# Side-chain edits in a minibinder against the acetyltransferase WcaF

The target is the bacterial colanic acid biosynthesis acetyltransferase WcaF: MATDQATTSRRAHHSAPRADEGAARFDSTRNTNSSDSSNTGKVIDLSLAGKGNYVAKRGTLTEIVWFFIEAAIINNKFIPVSAVRVWLLRRFGARIGSGCRMPHPIRVKAPWNLEVGDNCWFGVNAWIYNQALIRIGSNVCISQDAFLTTGSHDLATNMDLRVAPIVIEDGVWITSKCVVQMGVTIGRSTVVTPLSVVHRSLDAEGVYGGNPVRFIRKRFAA

The starting design is a 65-residue minibinder: SARALRDLFLRLVAEDYRNGKLTKEEGAAIFKFFAGMDDDPDMPDPRSMSAAEKVDYLMRNYGAQ

This is the structural model for those sequences.
Amino acid sequence: MATDQATTSRRAHHSAPRADEGAARFDSTRNTNSSDSSNTGKVIDLSLAGKGNYVAKRGTLTEIVWFFIEAAIINNKFIPVSAVRVWLLRRFGARIGSGCRMPHPIRVKAPWNLEVGDNCWFGVNAWIYNQALIRIGSNVCISQDAFLTTGSHDLATNMDLRVAPIVIEDGVWITSKCVVQMGVTIGRSTVVTPLSVVHRSLDAEGVYGGNPVRFIRKRFAA
Amino acid sequence: SARALRDLFLRLVAEDYRNGKLTKEEGAAIFKFFAGMDDDPDMPDPRSMSAAEKVDYLMRNYGAQ
């Protein structure tokens, strides 16, 4: 058993796709055939980027109709009516509990990928960019200009779309202009201070902040 | 058209109200919003109606089975 894996890796330019990212080895014969001597730098060809693990839950017509409803009503500053926003989100597949406040323009990419508990507040220009599920508990505050995104790209290999859910547990406060990245869980009653970038899951009942985000202190006195 | 969209949404609101998915207050607020989408002289002014009047009008005119 003296086979050196490092030697095998050095020989294969593209033979180590992300096998455990949920894809059996796809047939990518075109990618293999496109490696020629004229390609002398590491530049990923974006025209070849694929959908990765993204699966659309609604057809194109539904997405187009929602685009216009979002622009006309959900993201319209002249409409201060939470009941209308919540109702339209629910009609397009969102699960939203009672007592939620959305009196301001917000953006929601995909209502069918949104779950919200009770008594949540959504600040002006909150942006829910949810190609995958965003699950928000109860008594959560999403403040002004917060950006929750479930999408990214495979930066190292092929720029394929990558999506992963976000979970915001009960009582969390995401303050102004925070970014929450894909695949994170923010634990119960945690506060994220303004302008933070949440790139990893956070424990409950803390105060976190910064870019990259760091623990600052416990939220509640003992 | 704006009137056709209004009527479509009001039928959907009536359906959700009939099915218990909206409180009277929610139904009235949503009715007021969509009733105002078009300047229809045959549509009563929702600003002059109580919540109960709004929901009654909604169900009479858009709540067909």
């Amino acid at each position: 058993m003296a086979t050196d894996q490092a030697t095998t890796s050095r020989r294969a330019h593209h033979s180590a796709p992300r096998a455990d990212e949920g894809a059996a080895r796809f047939d990518s014969t075109r990618n293999t055939n496109s490696s020629d001597s004229s390609n002398t730098g590491k530049v990923i060809d974006l025209s070849l980027a694929g959908k990765g693990n993204y699966v659309a839950k609604r057809g194109t017509l539904t997405e187009i109709v929602w685009f216009f409803i979002e622009a006309a009503i959900i993201n319209n500053k002249f409409i201060p009516v939470s009941a209308v926003r919540v109702w339209l989100l629910r009609r397009f597949g969102a699960r939203i509990g009672s007592g939620c406040r959305m009196p301001h323009p917000i953006r929601v990419k995909a209502p069918w990928n949104l779950e919200v508990g009770d008594n949540c507040w959504f600040g002006v220009n909150a942006w829910i960019y949810n190609q995958a599920l965003i699950r928000i508990g109860s008594n959560v505050c999403i403040s002004q200009d917060a950006f929750l995104t479930t999408g990214s790209h495979d930066l190292a290999t092929n720029m394929d779309l990558r999506v992963a859910p976000i979970v915001i547990e009960d009582g969390v406060w995401i303050t102004s202009k925070c970014v929450v990245q894909m695949g994170v869980t923010i634990g119960r009653s945690t506060v994220v201070t303004p302008l933070s970038v949440v790139h990893r899951s956070l424990d409950a009942e803390g105060v976190y902040g910064g870019n990259p985000v760091r623990f600052i202190r416990k939220r509640f006195a003992a | 058209s704006a009137r056709a969209l209004r009527d479509l949404f009001l039928r959907l609101v009536a359906e959700d109200y009939r099915n218990g998915k909206l409180t009277k207050e929610e139904g009235a607020a949503i009715f007021k919003f969509f009733a105002g989408m078009d300047d229809d002289p045959d549509m009563p002014d929702p600003r002059s109606m109580s919540a109960a009047e709004k929901v009654d009008y909604l169900m009479r005119n858009y709540g067909a089975q």

The site is a mostly helical, hydrophobic patch comprising target I69, I73, I79, V81, A83, V84, W87, L88 and F92, together with the basic R90 and R91. Binder helices 1 and 2 gather around target W87. All structures and outcomes here come from computational prediction, and real binding may differ. Each mutant is compared with the parent, the best design up to that point.

## L12->A and Y57->F

Binder L12 rests against target W87 and R91, while Y57 in helix 3 makes no lasting contact. With both edits applied, predicted binding is maintained, and the parent stays. A12 keeps W87 but loses R91, suggesting that this contact is dispensable.

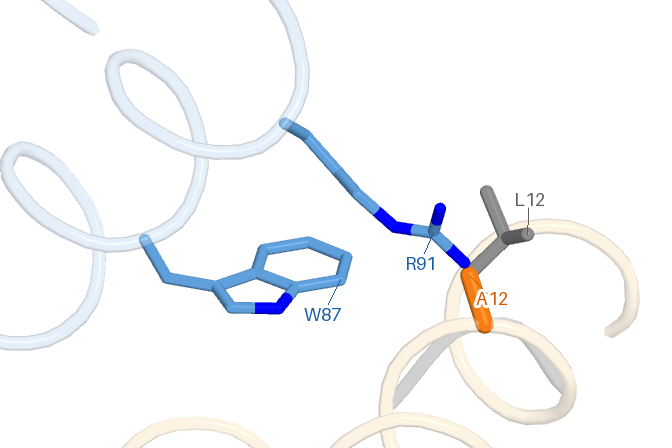
L12->A beside target W87 and R91, with the old side chain gray, the new one orange and target residues blue. These views use one predicted model apiece and draw its polar contacts as dashes; a bond that most other predictions lack is treated as absent in the text.

## D16->E and F33->W

Binder D16 in helix 1 hydrogen-bonds to target W87 and forms a salt bridge with R91; F33 in helix 2 touches target I73, I79 and V84. The predicted result is a severe impairment. The mutant cannot be placed reliably, perhaps because the longer acid misaligns the polar contacts or the indole is too bulky.

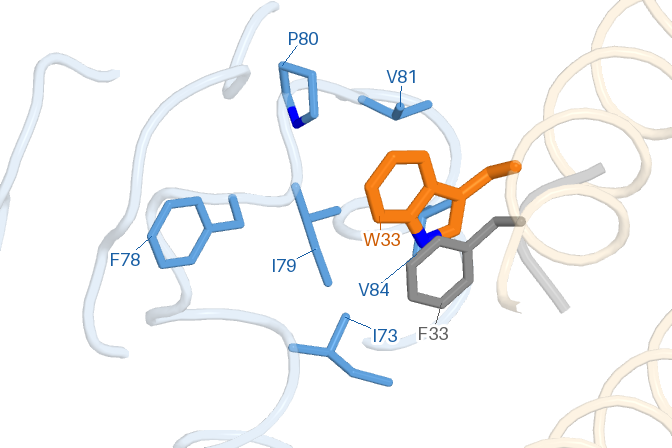
F33->W among target I73, F78, I79, P80, V81 and V84.

## V13->Y and F33->L

Binder V13 touches target W87, and F33 covers the neighbouring aliphatic patch. This form is expected to perform far worse than the parent. No dependable binding mode emerges; tyrosine may crowd W87, or leucine may fit the patch poorly.

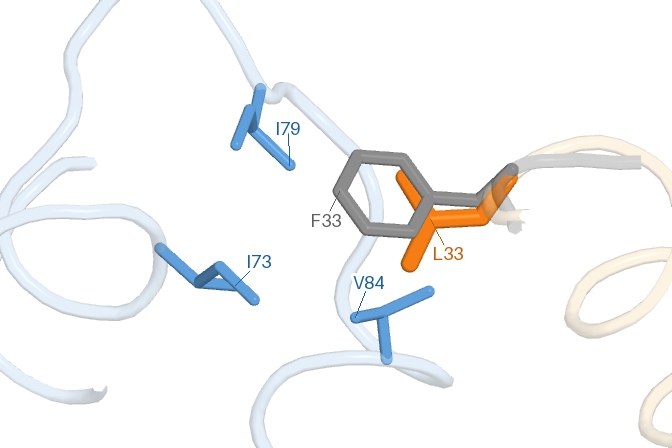
F33->L laid onto the parent's pose, with target I73, I79 and V84.

## S48->A and A51->V

Neither binder S48, in a loop, nor A51, in helix 3, steadily engages the target. With these edits, modelled binding is about the same, and the parent is retained. The new residues also stay out of the interface, which probably explains their neutrality.

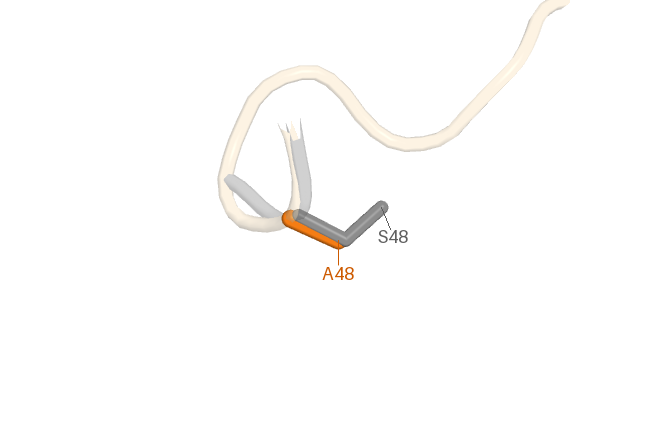
S48->A, with no target residue near enough to draw.

## K21->D and F34->I

Binder loop residue K21 grazes target R90, and F34 lies against target W87. The prediction is an impairment. D21 still only grazes R90, and I34 still meets W87, so the contacts leave the loss unexplained.

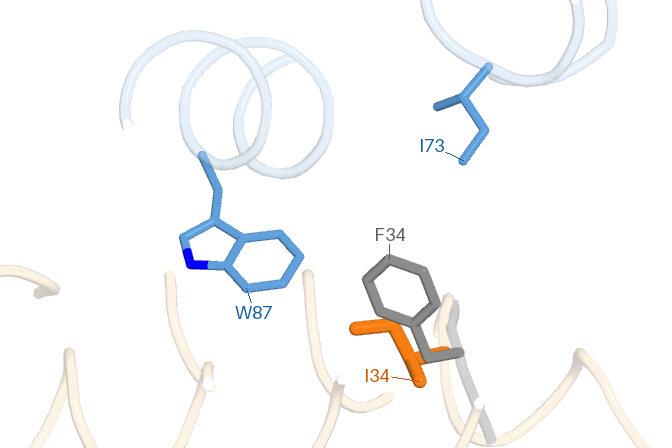
F34->I beside target I73 and W87.

## D16->V and F33->L

Binder D16 makes polar contacts with target W87 and R91, while F33 touches target I73, I79 and V84. This mutant is predicted to fare far worse than the parent. Its placement is uncertain. Valine can supply neither the hydrogen bond nor the salt bridge, although L33 may share the blame.

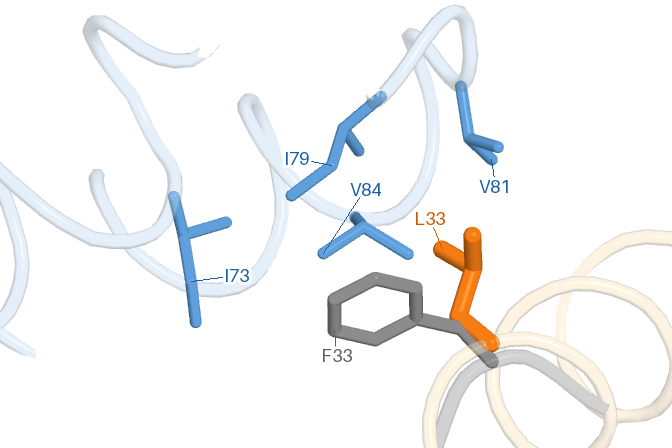
F33->L overlaid on the parent's pose, with target I73, I79, V81 and V84.

## L8->I and D38->A

Binder L8 in helix 1 and D38 in a loop both lack stable target contacts. With the pair applied, predicted binding is enhanced, and this mutant becomes the parent. Neither new residue engages the target, so the contacts do not account for the gain.

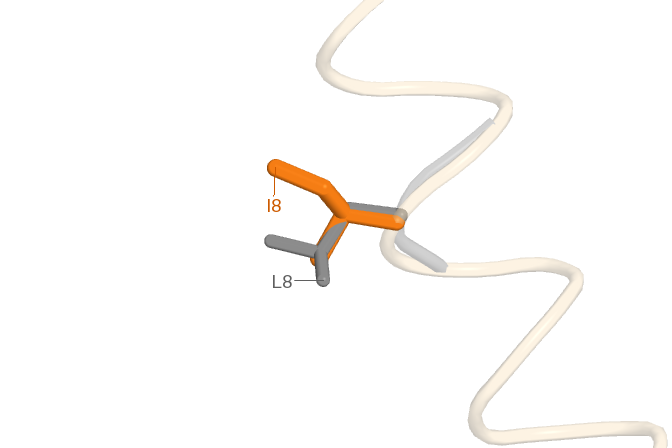
L8->I, with no target residue within drawing range.

## E15->W and F33->Y

Binder E15 forms a salt bridge with target R91, and F33 sits on target I73, I79 and V84. A large impairment is computed. W15 only brushes R91 and Y33 loses I73. A new salt bridge between binder E26 and target R90 apparently fails to compensate.

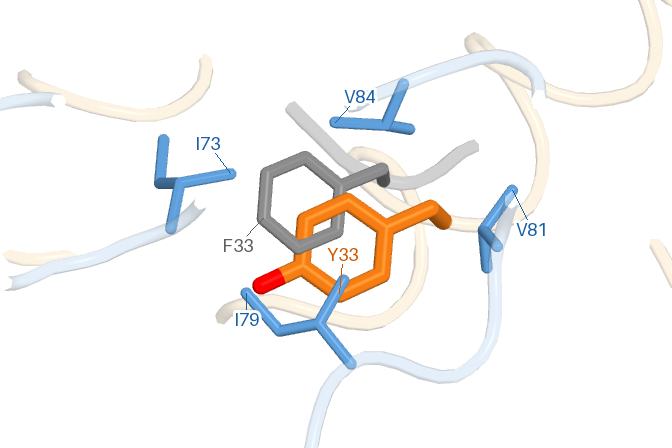
F33->Y beside target I73, I79, V81 and V84.

## L12->K and F34->D

Binder L12 and F34 both touch target W87, and L12 also meets R91. Against the target, this form is expected to do far worse than the parent. It has no reliable pose, plausibly because burying charges beside W87 is costly and lysine repels R91.

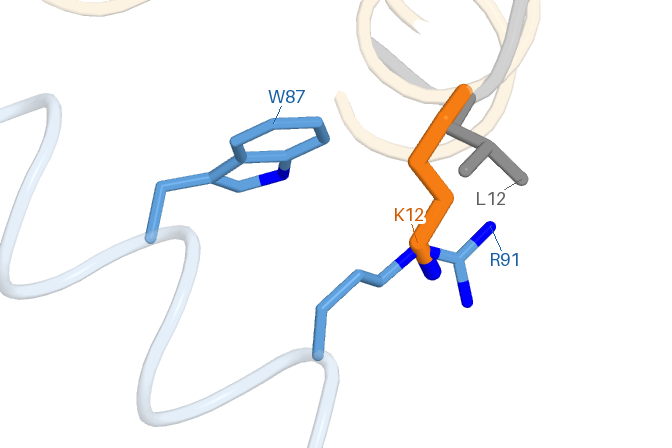
L12->K laid onto the parent's pose, with target W87 and R91.

## L12->W and V13->L

Binder L12 contacts target W87 and R91, and V13 contacts W87 alone. With both edits applied, modelled binding is enhanced, giving a new parent. W12 keeps the old contacts and adds target I69, L88 and F92, while L13 stays on W87. Binder F34 gains target I73 and V84 as F33 releases I73. The indole's wider hydrophobic coverage is a likely contributor, though the edits are not tested separately.

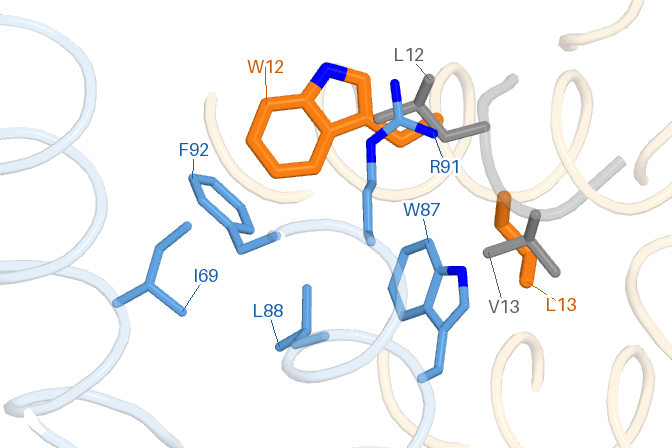
L12->W and V13->L with target I69, W87, L88, R91 and F92.

## L22->R and F33->Y

Binder loop residue L22 leans on target W87, and F33 now touches target I79 and V84. The prediction is a marked impairment. No trustworthy pose results, possibly because both edits bring polar groups into nonpolar contacts.

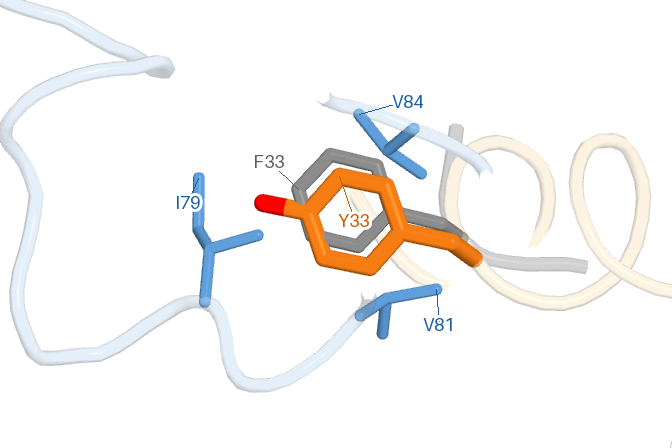
F33->Y beside target I79, V81 and V84.

## W12->D and I30->A

Binder W12 spans target I69, W87, L88, R91 and F92, while I30 in helix 2 meets target A83, V84 and W87. This form is predicted to perform far worse than the parent. Its position is unresolved, presumably because both helices lose hydrophobic surface.

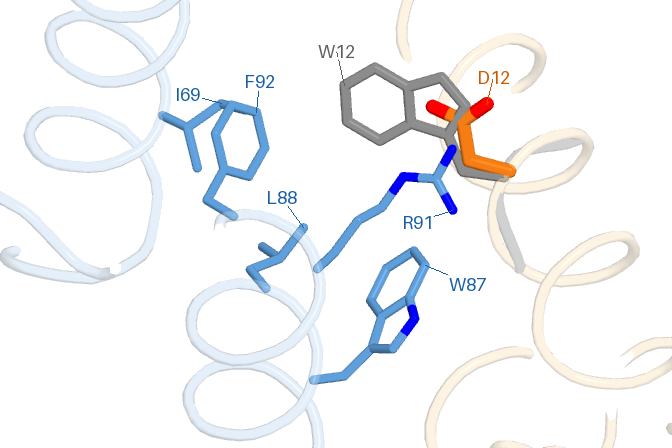
W12->D laid onto the parent's pose, with target I69, W87, L88, R91 and F92.

## A2->M and F33->V

Binder A2 has no steady target partner, whereas F33 touches target I79 and V84. With these edits, binding is expected to improve, and the mutant becomes the parent. M2 stays out of the interface. V33 keeps both contacts and adds target V81, and binder E26 now meets target A83. A compact, β-branched residue may seat helix 2 better, although M2 could also contribute.

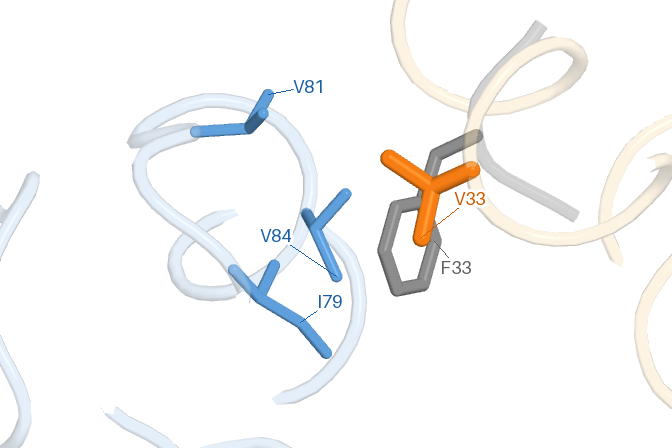
F33->V beside target I79, V81 and V84.

## I30->T and F34->Y

Binder I30 touches target A83, V84 and W87, and F34 touches target I73, V84 and W87. The computed outcome is a severe impairment. The complex cannot be modelled with confidence. Each edit adds a hydroxyl, which may be buried without a partner.

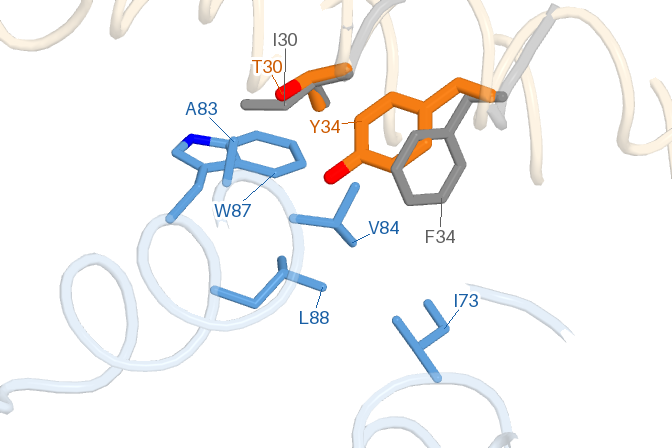
I30->T and F34->Y overlaid on the parent's pose, with target I73, A83, V84, W87 and L88.

## L13->S and E15->L

Binder L13 lies on target W87, and E15 pairs with target R91. This mutant is expected to fare far worse than the parent. S13 still touches W87, but L15 scarcely reaches R91; binder W12 also loses R91, and I30 loses target A83. The missing salt bridge and the smaller, polar S13 may together loosen the interface.

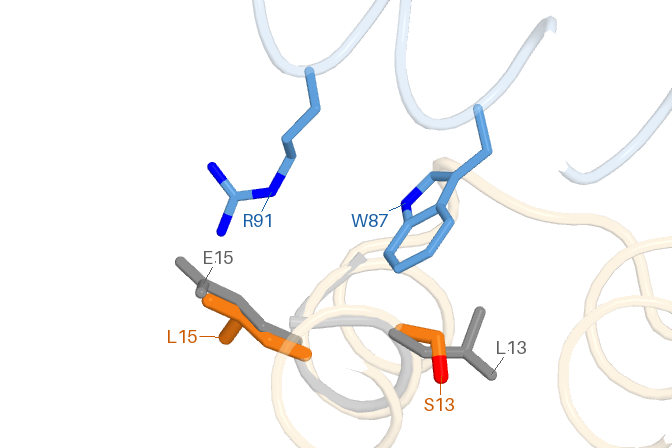
L13->S and E15->L beside target W87 and R91.

## W12->D and K21->Q

Binder W12 covers target I69, W87, L88, R91 and F92, while K21 grazes target R90. With both edits applied, predicted binding is greatly reduced. D12 retains only W87 and R91, and Q21 has no stable contact. Binder F9, V33 and F34 shift their packing, and E15 loses its salt bridge. Exchanging the broad indole for a small acid is the likelier cause.

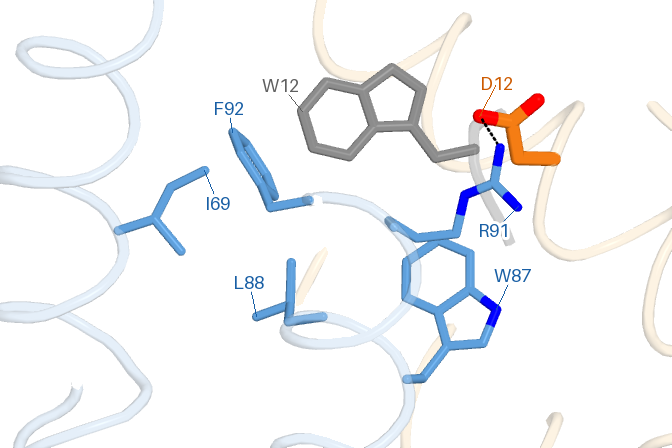
W12->D with target I69, W87, L88, R91 and F92.

## The resulting design and what WcaF favors

The best design carries A2->M, L8->I, L12->W, V13->L, F33->V and D38->A. Its interface is modelled with confidence, and it is predicted to bind far better than the starting design.

Its sequence is: SMRALRDIFLRWLAEDYRNGKLTKEEGAAIFKVFAGMADDPDMPDPRSMSAAEKVDYLMRNYGAQ

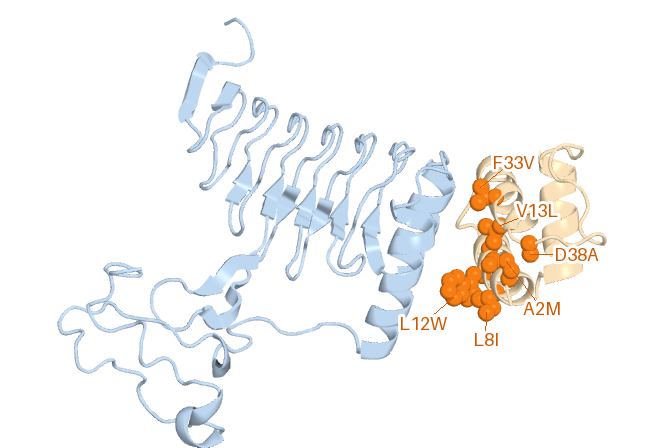
The final complex, with the target pale blue, the binder pale orange and side chains that differ from the start as orange spheres.

The predictions favor a hydrophobic enclosure for target W87, built from binder F9, W12, L13, L22, I30 and F34. A large aromatic at binder position 12 extends the contact to target I69, L88 and F92, while a compact valine at 33 suits target I79, V81 and V84. They also favor acids at binder 15 and 16, both paired with target R91, with D16 hydrogen-bonded to W87.

The predictions disfavor mutants that replace those acids, put charges at binder 12, 22 or 34, or add hydroxyls at 13, 30, 33 or 34. Mutants with leucine or tryptophan at 33, alanine at 30 or isoleucine at 34 also fall behind. Because every edit comes paired with another, these preferences for individual positions remain inferences.